Mutations in a minibinder against the ferric uptake regulation protein

The starting design was a 64-residue minibinder that laid three strands and an acidic loop against the N-terminal region of its target, the ferric uptake regulation protein. All structures and binding effects described here were computed, not measured.

Target sequence: MTDHTTEQAEWAAALHAHGRRVTKQRLAVLAAVQHHPHSPAEGILAAARKELPELTAQSVYVVLSDLTDLQMLRRFEPPHSPALYETRVGDNHHHAVCISCGKVEDVDCAVGHAPCLTPHWDENSKPMTIQIADVLYQGICQDCQSKQQLPVTSVTQK

Starting design: GREIRYELFYFDNIIVLIEFVREDGSYELYLYLYDDDDGPDNFTEEQIRRARELAEEFAREFLQ

On the binder's first strand, Tyr6 lay against target Ala9 and Ala13, Leu8 against target Gln8, Ala9 and Ala12, and Tyr10 against target Lys24. On the second, Ile15 met target Val22 and Thr23, while Leu17 covered target Ala12, Ala13 and His16. Tyr32 and Tyr34 reached that histidine from the third strand. In the loop, Asp36 formed a salt bridge with target Lys24, and Asp38 and Asp41 did so with target Arg21. Each new design was made by mutating the best design so far and was compared with it.

With Asp37Ala, the binder was predicted to hold the target about as firmly. This loop residue hydrogen-bonded to target Arg21 through its backbone, and alanine kept the bond, which probably explains why the carboxylate was dispensable in this setting. The mutation was not carried forward.

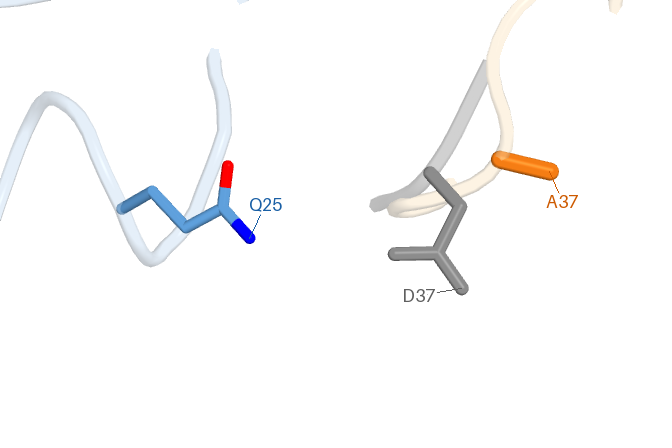
Asp37Ala with target Gln25, showing the old side chain in gray, the new one in orange and the target in blue. Here and below, any dashes link polar atoms that lie close in one sampled model; some don't hold up in repeat predictions, and the text doesn't count them.

Tyr34Gln counted as a heavy loser for predicted binding. The third-strand tyrosine had hydrogen-bonded to target His16 and rested against target Arg21 and Val22, whereas the glutamine variant could not be placed reliably on the target. Glutamine can form hydrogen bonds too, so the ring's reach and broad surface may have been what was missing. Tyr34 stayed.

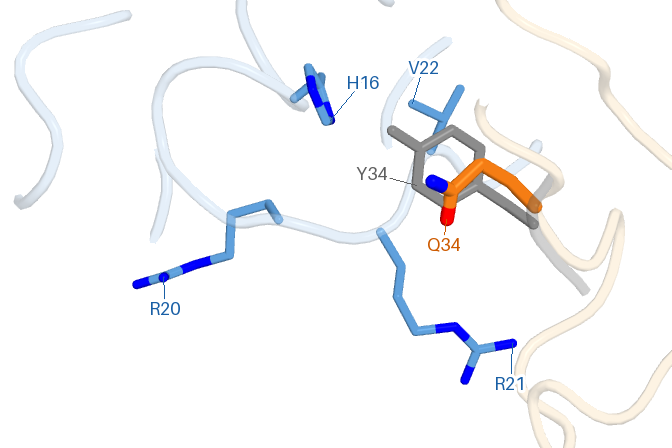
Tyr34Gln with target His16, Arg20, Arg21 and Val22.

Binding-wise, the Leu8Tyr + Ile15Arg variant was predicted to be severely impaired. Leu8 had fitted against target Gln8, Ala9 and Ala12, and Ile15 against target Val22 and Thr23, but no dependable arrangement emerged for their replacements. Tyrosine may have crowded the target helix, or arginine may have been unwelcome near target Arg21 and Lys24. The effects could not be separated, and both mutations were dropped.

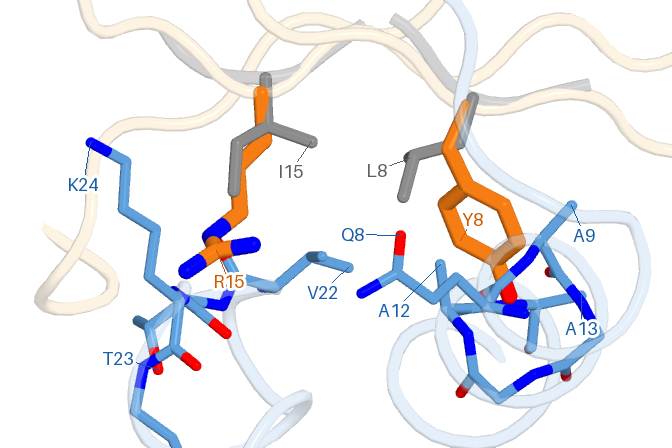
Leu8Tyr + Ile15Arg overlaid on the earlier design's pose, with target Gln8 to Ala13 and Val22 to Gln25.

The modelled grip of the Phe62Leu variant on the target tightened. Position 62 lay in the binder's helix, where neither residue made lasting contact with the target. Elsewhere, binder Tyr10 left target Lys24, and binder Asp35 lost its backbone hydrogen bond to target Arg21. The contacts did not explain the gain, but this became the best design so far.

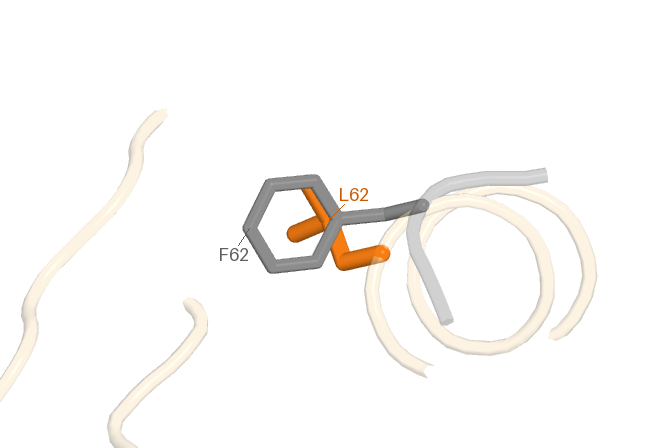
Phe62Leu, with no target residue near enough to be drawn.

With Tyr32Ser, the binder was expected to hold the target less firmly. The third-strand ring had leaned on target His16, which the much shorter serine only grazed. Binder Leu17 picked up contact with target Ala13, but that apparently did not make up for uncovering the histidine. Tyr32 was kept.

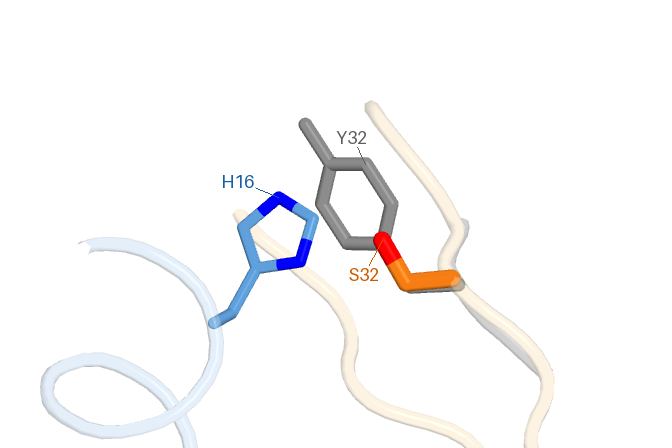
Tyr32Ser beside target His16.

Leu17Tyr came out a loser for computed binding. In the best design so far, this second-strand leucine touched target Ala12 and His16; tyrosine kept both and added Ala13. Binder Tyr10 also gained packing and a hydrogen bond with target Gln8, and binder Asp37 a backbone hydrogen bond to target Arg21. These additions did not account for the decline, though a larger ring with a polar tip may have suited the alanine patch less well. Leucine stayed.

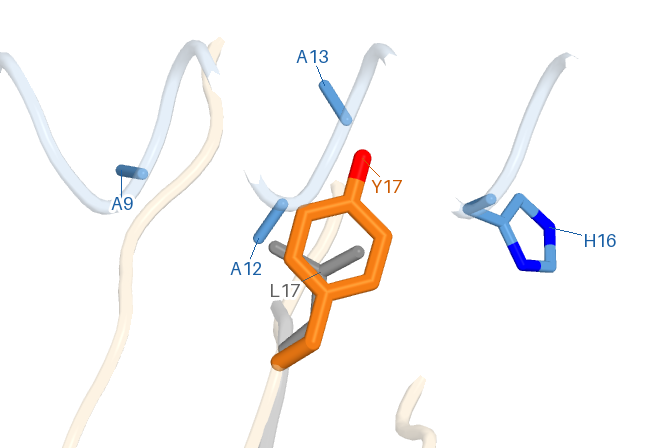
Leu17Tyr with target Ala9, Ala12, Ala13 and His16.

In predicted binding, the Tyr6Pro + Glu7Ala variant was improved. On the first strand, proline kept the tyrosine's contacts with target Ala9 and Ala13 and added Glu10, while position 7 only brushed target Ala9 before and after. Binder Leu17 regained target Ala13. The compact proline may have nestled closer to the helix, and removing a negative charge near target Glu10 may have helped, but neither mutation was tried alone. Both were carried forward.

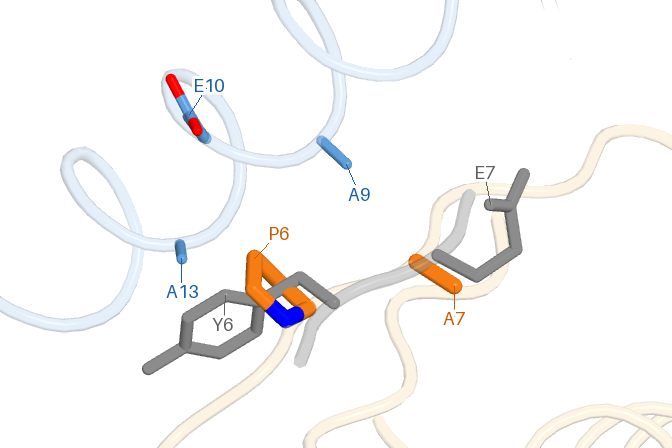
Tyr6Pro + Glu7Ala with target Ala9, Glu10 and Ala13.

The predicted grip of the Glu19Asp + Tyr34Arg variant loosened sharply. Glu19, on the second strand, had skimmed target Ala13 and His16, while Tyr34 had engaged target His16, Arg21 and Val22. The variant had no well-defined position on the target. Putting a positive charge beside target Arg21 in place of the ring was a plausible cause, although shortening residue 19 could also have mattered. Neither mutation was kept.

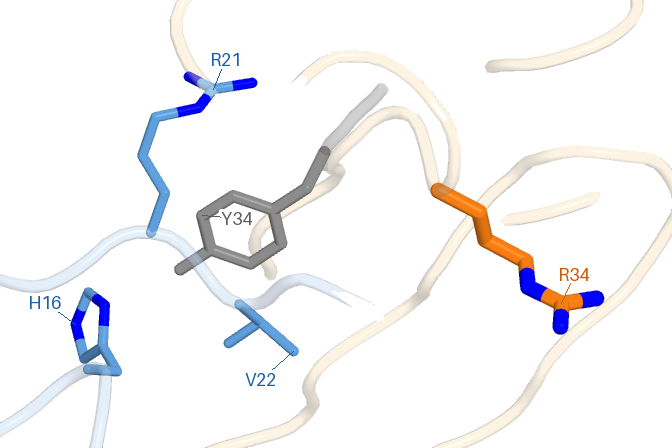
Tyr34Arg overlaid on the earlier design's pose, with target His16, Arg21 and Val22.

With Glu19Lys + Tyr34His, the binder was predicted to hold the target far less firmly, and its placement became uncertain. Histidine is aromatic but shorter than tyrosine, and may have been unable to bond to target His16 while covering target Arg21 and Val22. Lysine also reversed the charge at the edge of the interface, so the blame could not be assigned. The pair was discarded.

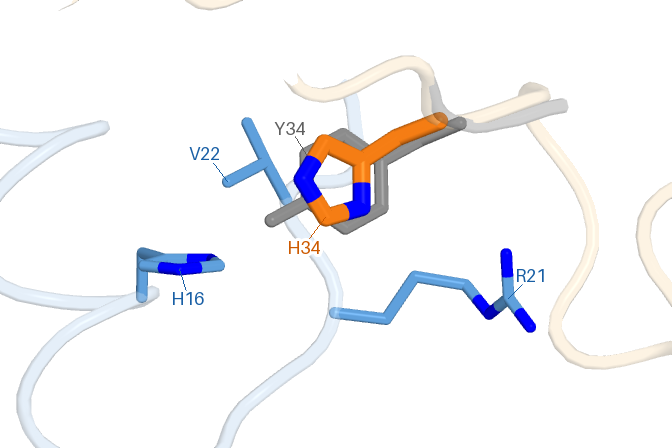
Tyr34His with target His16, Arg21 and Val22.

Ile15Phe + Asp36Glu was a winner for modelled binding. Phenylalanine kept the isoleucine's contacts with target Val22 and Thr23 and extended to Lys24 and Leu27, as suits a larger nonpolar side chain. In the loop, glutamate still lay against target Lys24 but gave up the aspartate's salt bridge, and its hydrogen bond to that residue now ran from backbone to backbone.

The first strand also engaged the target's N-terminus: binder Leu8 gained packing and a backbone-to-backbone hydrogen bond with target His4, and binder Phe9 met target Asp3. This became the best design so far, with both mutations retained.

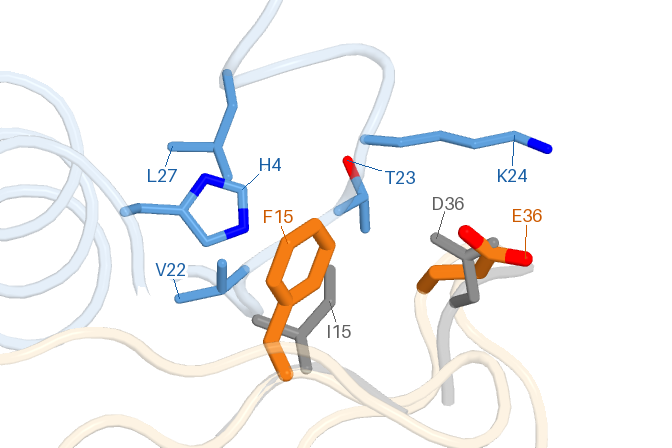
Ile15Phe + Asp36Glu with target His4, Val22, Thr23, Lys24 and Leu27.

As for binding, the Leu17Phe + Glu36Arg variant was computed to be greatly impaired. Leu17 had covered target Ala12, Ala13 and His16, and Glu36 had adjoined target Lys24; afterward there was no trustworthy complex to inspect. Arginine might have been repelled by the lysine, and phenylalanine might have been too bulky against the helix, in line with the earlier tyrosine. Both were set aside.

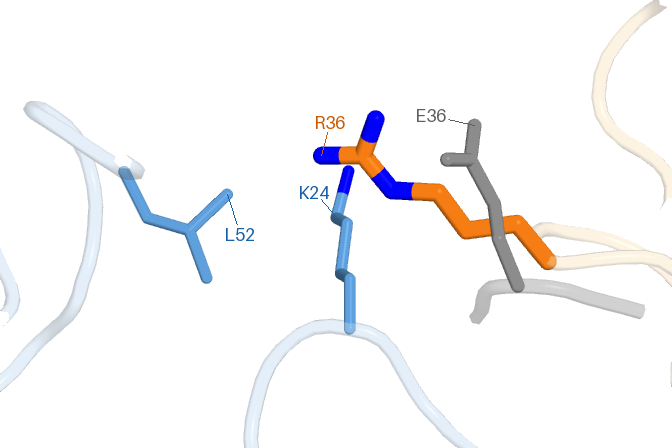
Glu36Arg overlaid on the earlier design's pose, with target Lys24 and Leu52.

The computed grip of the Glu36Asp variant loosened. Returning to aspartate restored the salt bridge to target Lys24, brought binder Tyr10 onto that lysine with a hydrogen bond, and recovered the backbone bond from binder Asp35 to target Arg21. However, residue 36 no longer paired backbone to backbone with the lysine, and binder Asp37 lost its packing and salt bridge there, along with a hydrogen bond to target Gln25.

This reversal isolated position 36 and indicated that glutamate contributed when Phe15 was present, perhaps by positioning the loop so that its neighbor could engage. Glu36 stayed.

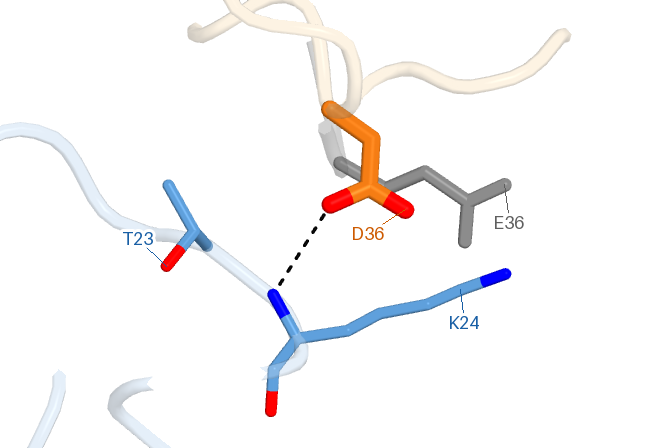
Glu36Asp with target Thr23 and Lys24.

With Leu8Glu + Tyr32Thr, the binder was expected to hold the target much less firmly. Leu8 had sat among target His4, Gln8, Ala9 and Ala12, and Tyr32 against target His16, but the variant found no convincing fit. Burying a carboxylate against alanines is usually costly, and threonine, like serine before it, probably covered the histidine poorly. Either could have been responsible, and neither was kept.

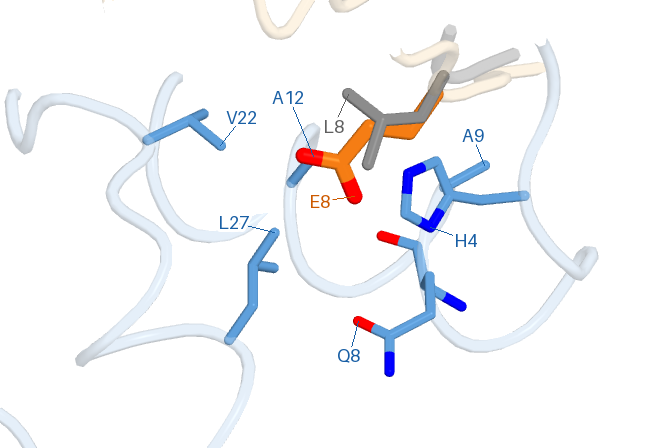
Leu8Glu overlaid on the earlier design's pose, with target His4, Gln8, Ala9, Ala12, Val22 and Leu27.

Leu8Arg + Leu17Ala ranked as a major loser for predicted binding. Together the leucines had covered the target helix from Gln8 to His16, meeting at Ala12, and without them the binding position was unresolved. A long charged side chain at one site and a mere methyl group at the other probably broke up this nonpolar patch. Both leucines remained.

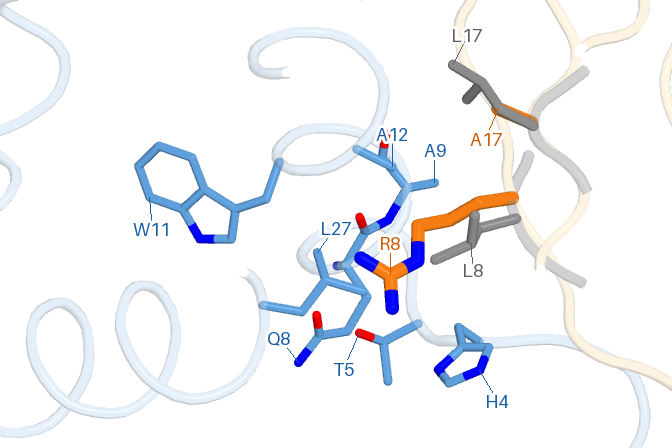
Leu8Arg + Leu17Ala overlaid on the earlier design's pose, with target His4, Thr5, Gln8, Ala9, Trp11, Ala12 and Leu27.

Binding-wise, the Glu19Gln variant was modelled as strongly impaired. Both side chains made only glancing contact with target Ala13 and His16, so the local contacts did not explain the loss. Farther away, binder Tyr34 came off target Arg21, binder Glu36 lost its backbone bond with target Lys24, and binder Asp37 no longer rested on that lysine. The charge at position 19 may have helped seat the binder indirectly, which also cautions against blaming Tyr34 alone for the earlier paired losses. Glu19 was retained.

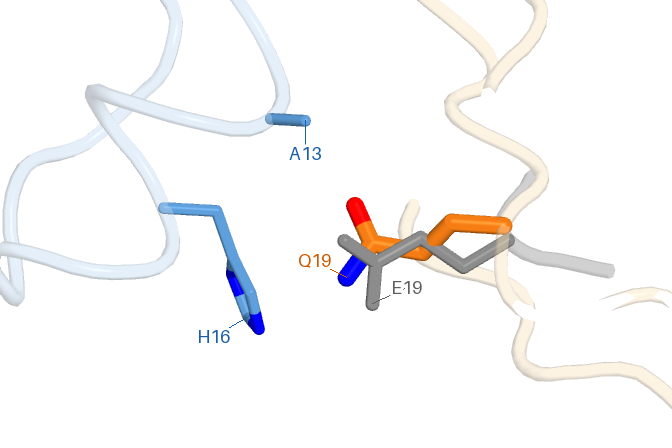
Glu19Gln with target Ala13 and His16.

The grip of the Leu8Trp variant was predicted to loosen greatly. Leucine had fitted between target His4 and the helix residues Gln8, Ala9 and Ala12, whereas tryptophan left the complex poorly defined. Since tryptophan is also largely nonpolar, size and shape seemed to matter here as well as hydrophobicity. The mutation was dropped.

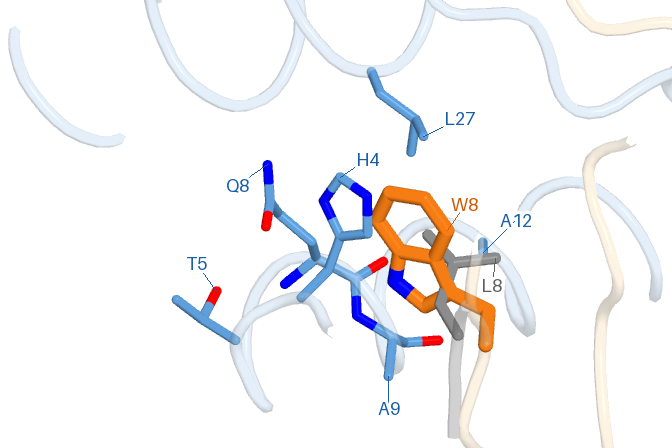
Leu8Trp with target His4, Thr5, Gln8, Ala9, Ala12 and Leu27.

With Tyr10Ala + Leu17Lys, the binder was computed to hold the target far less firmly. Tyr10 had paired its backbone with that of target Thr2 and leaned on target His4, while Leu17 had covered target Ala12, Ala13 and His16. The variant could not be positioned with any certainty. Alanine removed the ring and lysine brought a charge to a largely nonpolar patch, either of which might have done the damage. Neither was adopted.

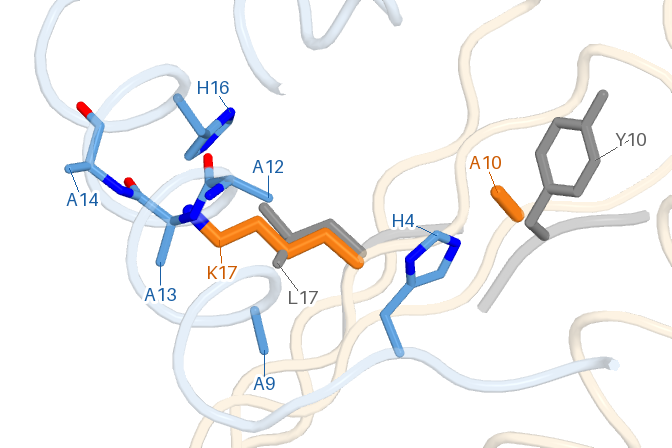
Tyr10Ala + Leu17Lys overlaid on the earlier design's pose, with target His4, Ala9, Ala12, Ala13, Ala14 and His16.

The best design overall carried Tyr6Pro + Glu7Ala + Ile15Phe + Asp36Glu + Phe62Leu. It was predicted to bind far better than the starting design, and its interface was modelled with confidence.

Final design: GREIRPALFYFDNIFVLIEFVREDGSYELYLYLYDEDDGPDNFTEEQIRRARELAEEFARELLQ

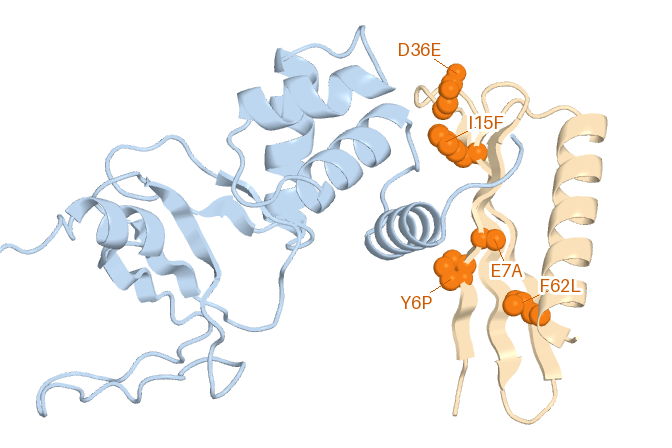
The whole final complex, with the target in pale blue, the binder in pale orange and the side chains that differ from the start as orange spheres.

Against the target's alanine-rich helix face, the predictions favored compact nonpolar binder residues: Pro6, Leu8 and Leu17, although proline was only tried together with Ala7. Around target His16 they favored the rings of binder Tyr32 and Tyr34, the latter also supplying a hydrogen bond. Binder Phe15 spanned target Val22 to Lys24 and reached Leu27, though its own contribution was never isolated, and the backbone of binder Leu8 and Tyr10 paired with target His4 and Thr2.

Near the target's basic residues, the predictions favored an acidic binder loop, with Asp38 and Asp41 at target Arg21 and with Glu36 and Asp37 at target Lys24. They also preferred binder Glu19 and Leu62 despite little or no direct contact. They argued against aromatic residues at binder positions 8 and 17, removing the ring at 32 or 34, and neutralizing Glu19. Charges at 8, 15 or 17 and arginine at 36 also looked best avoided, although those appeared only in paired mutations.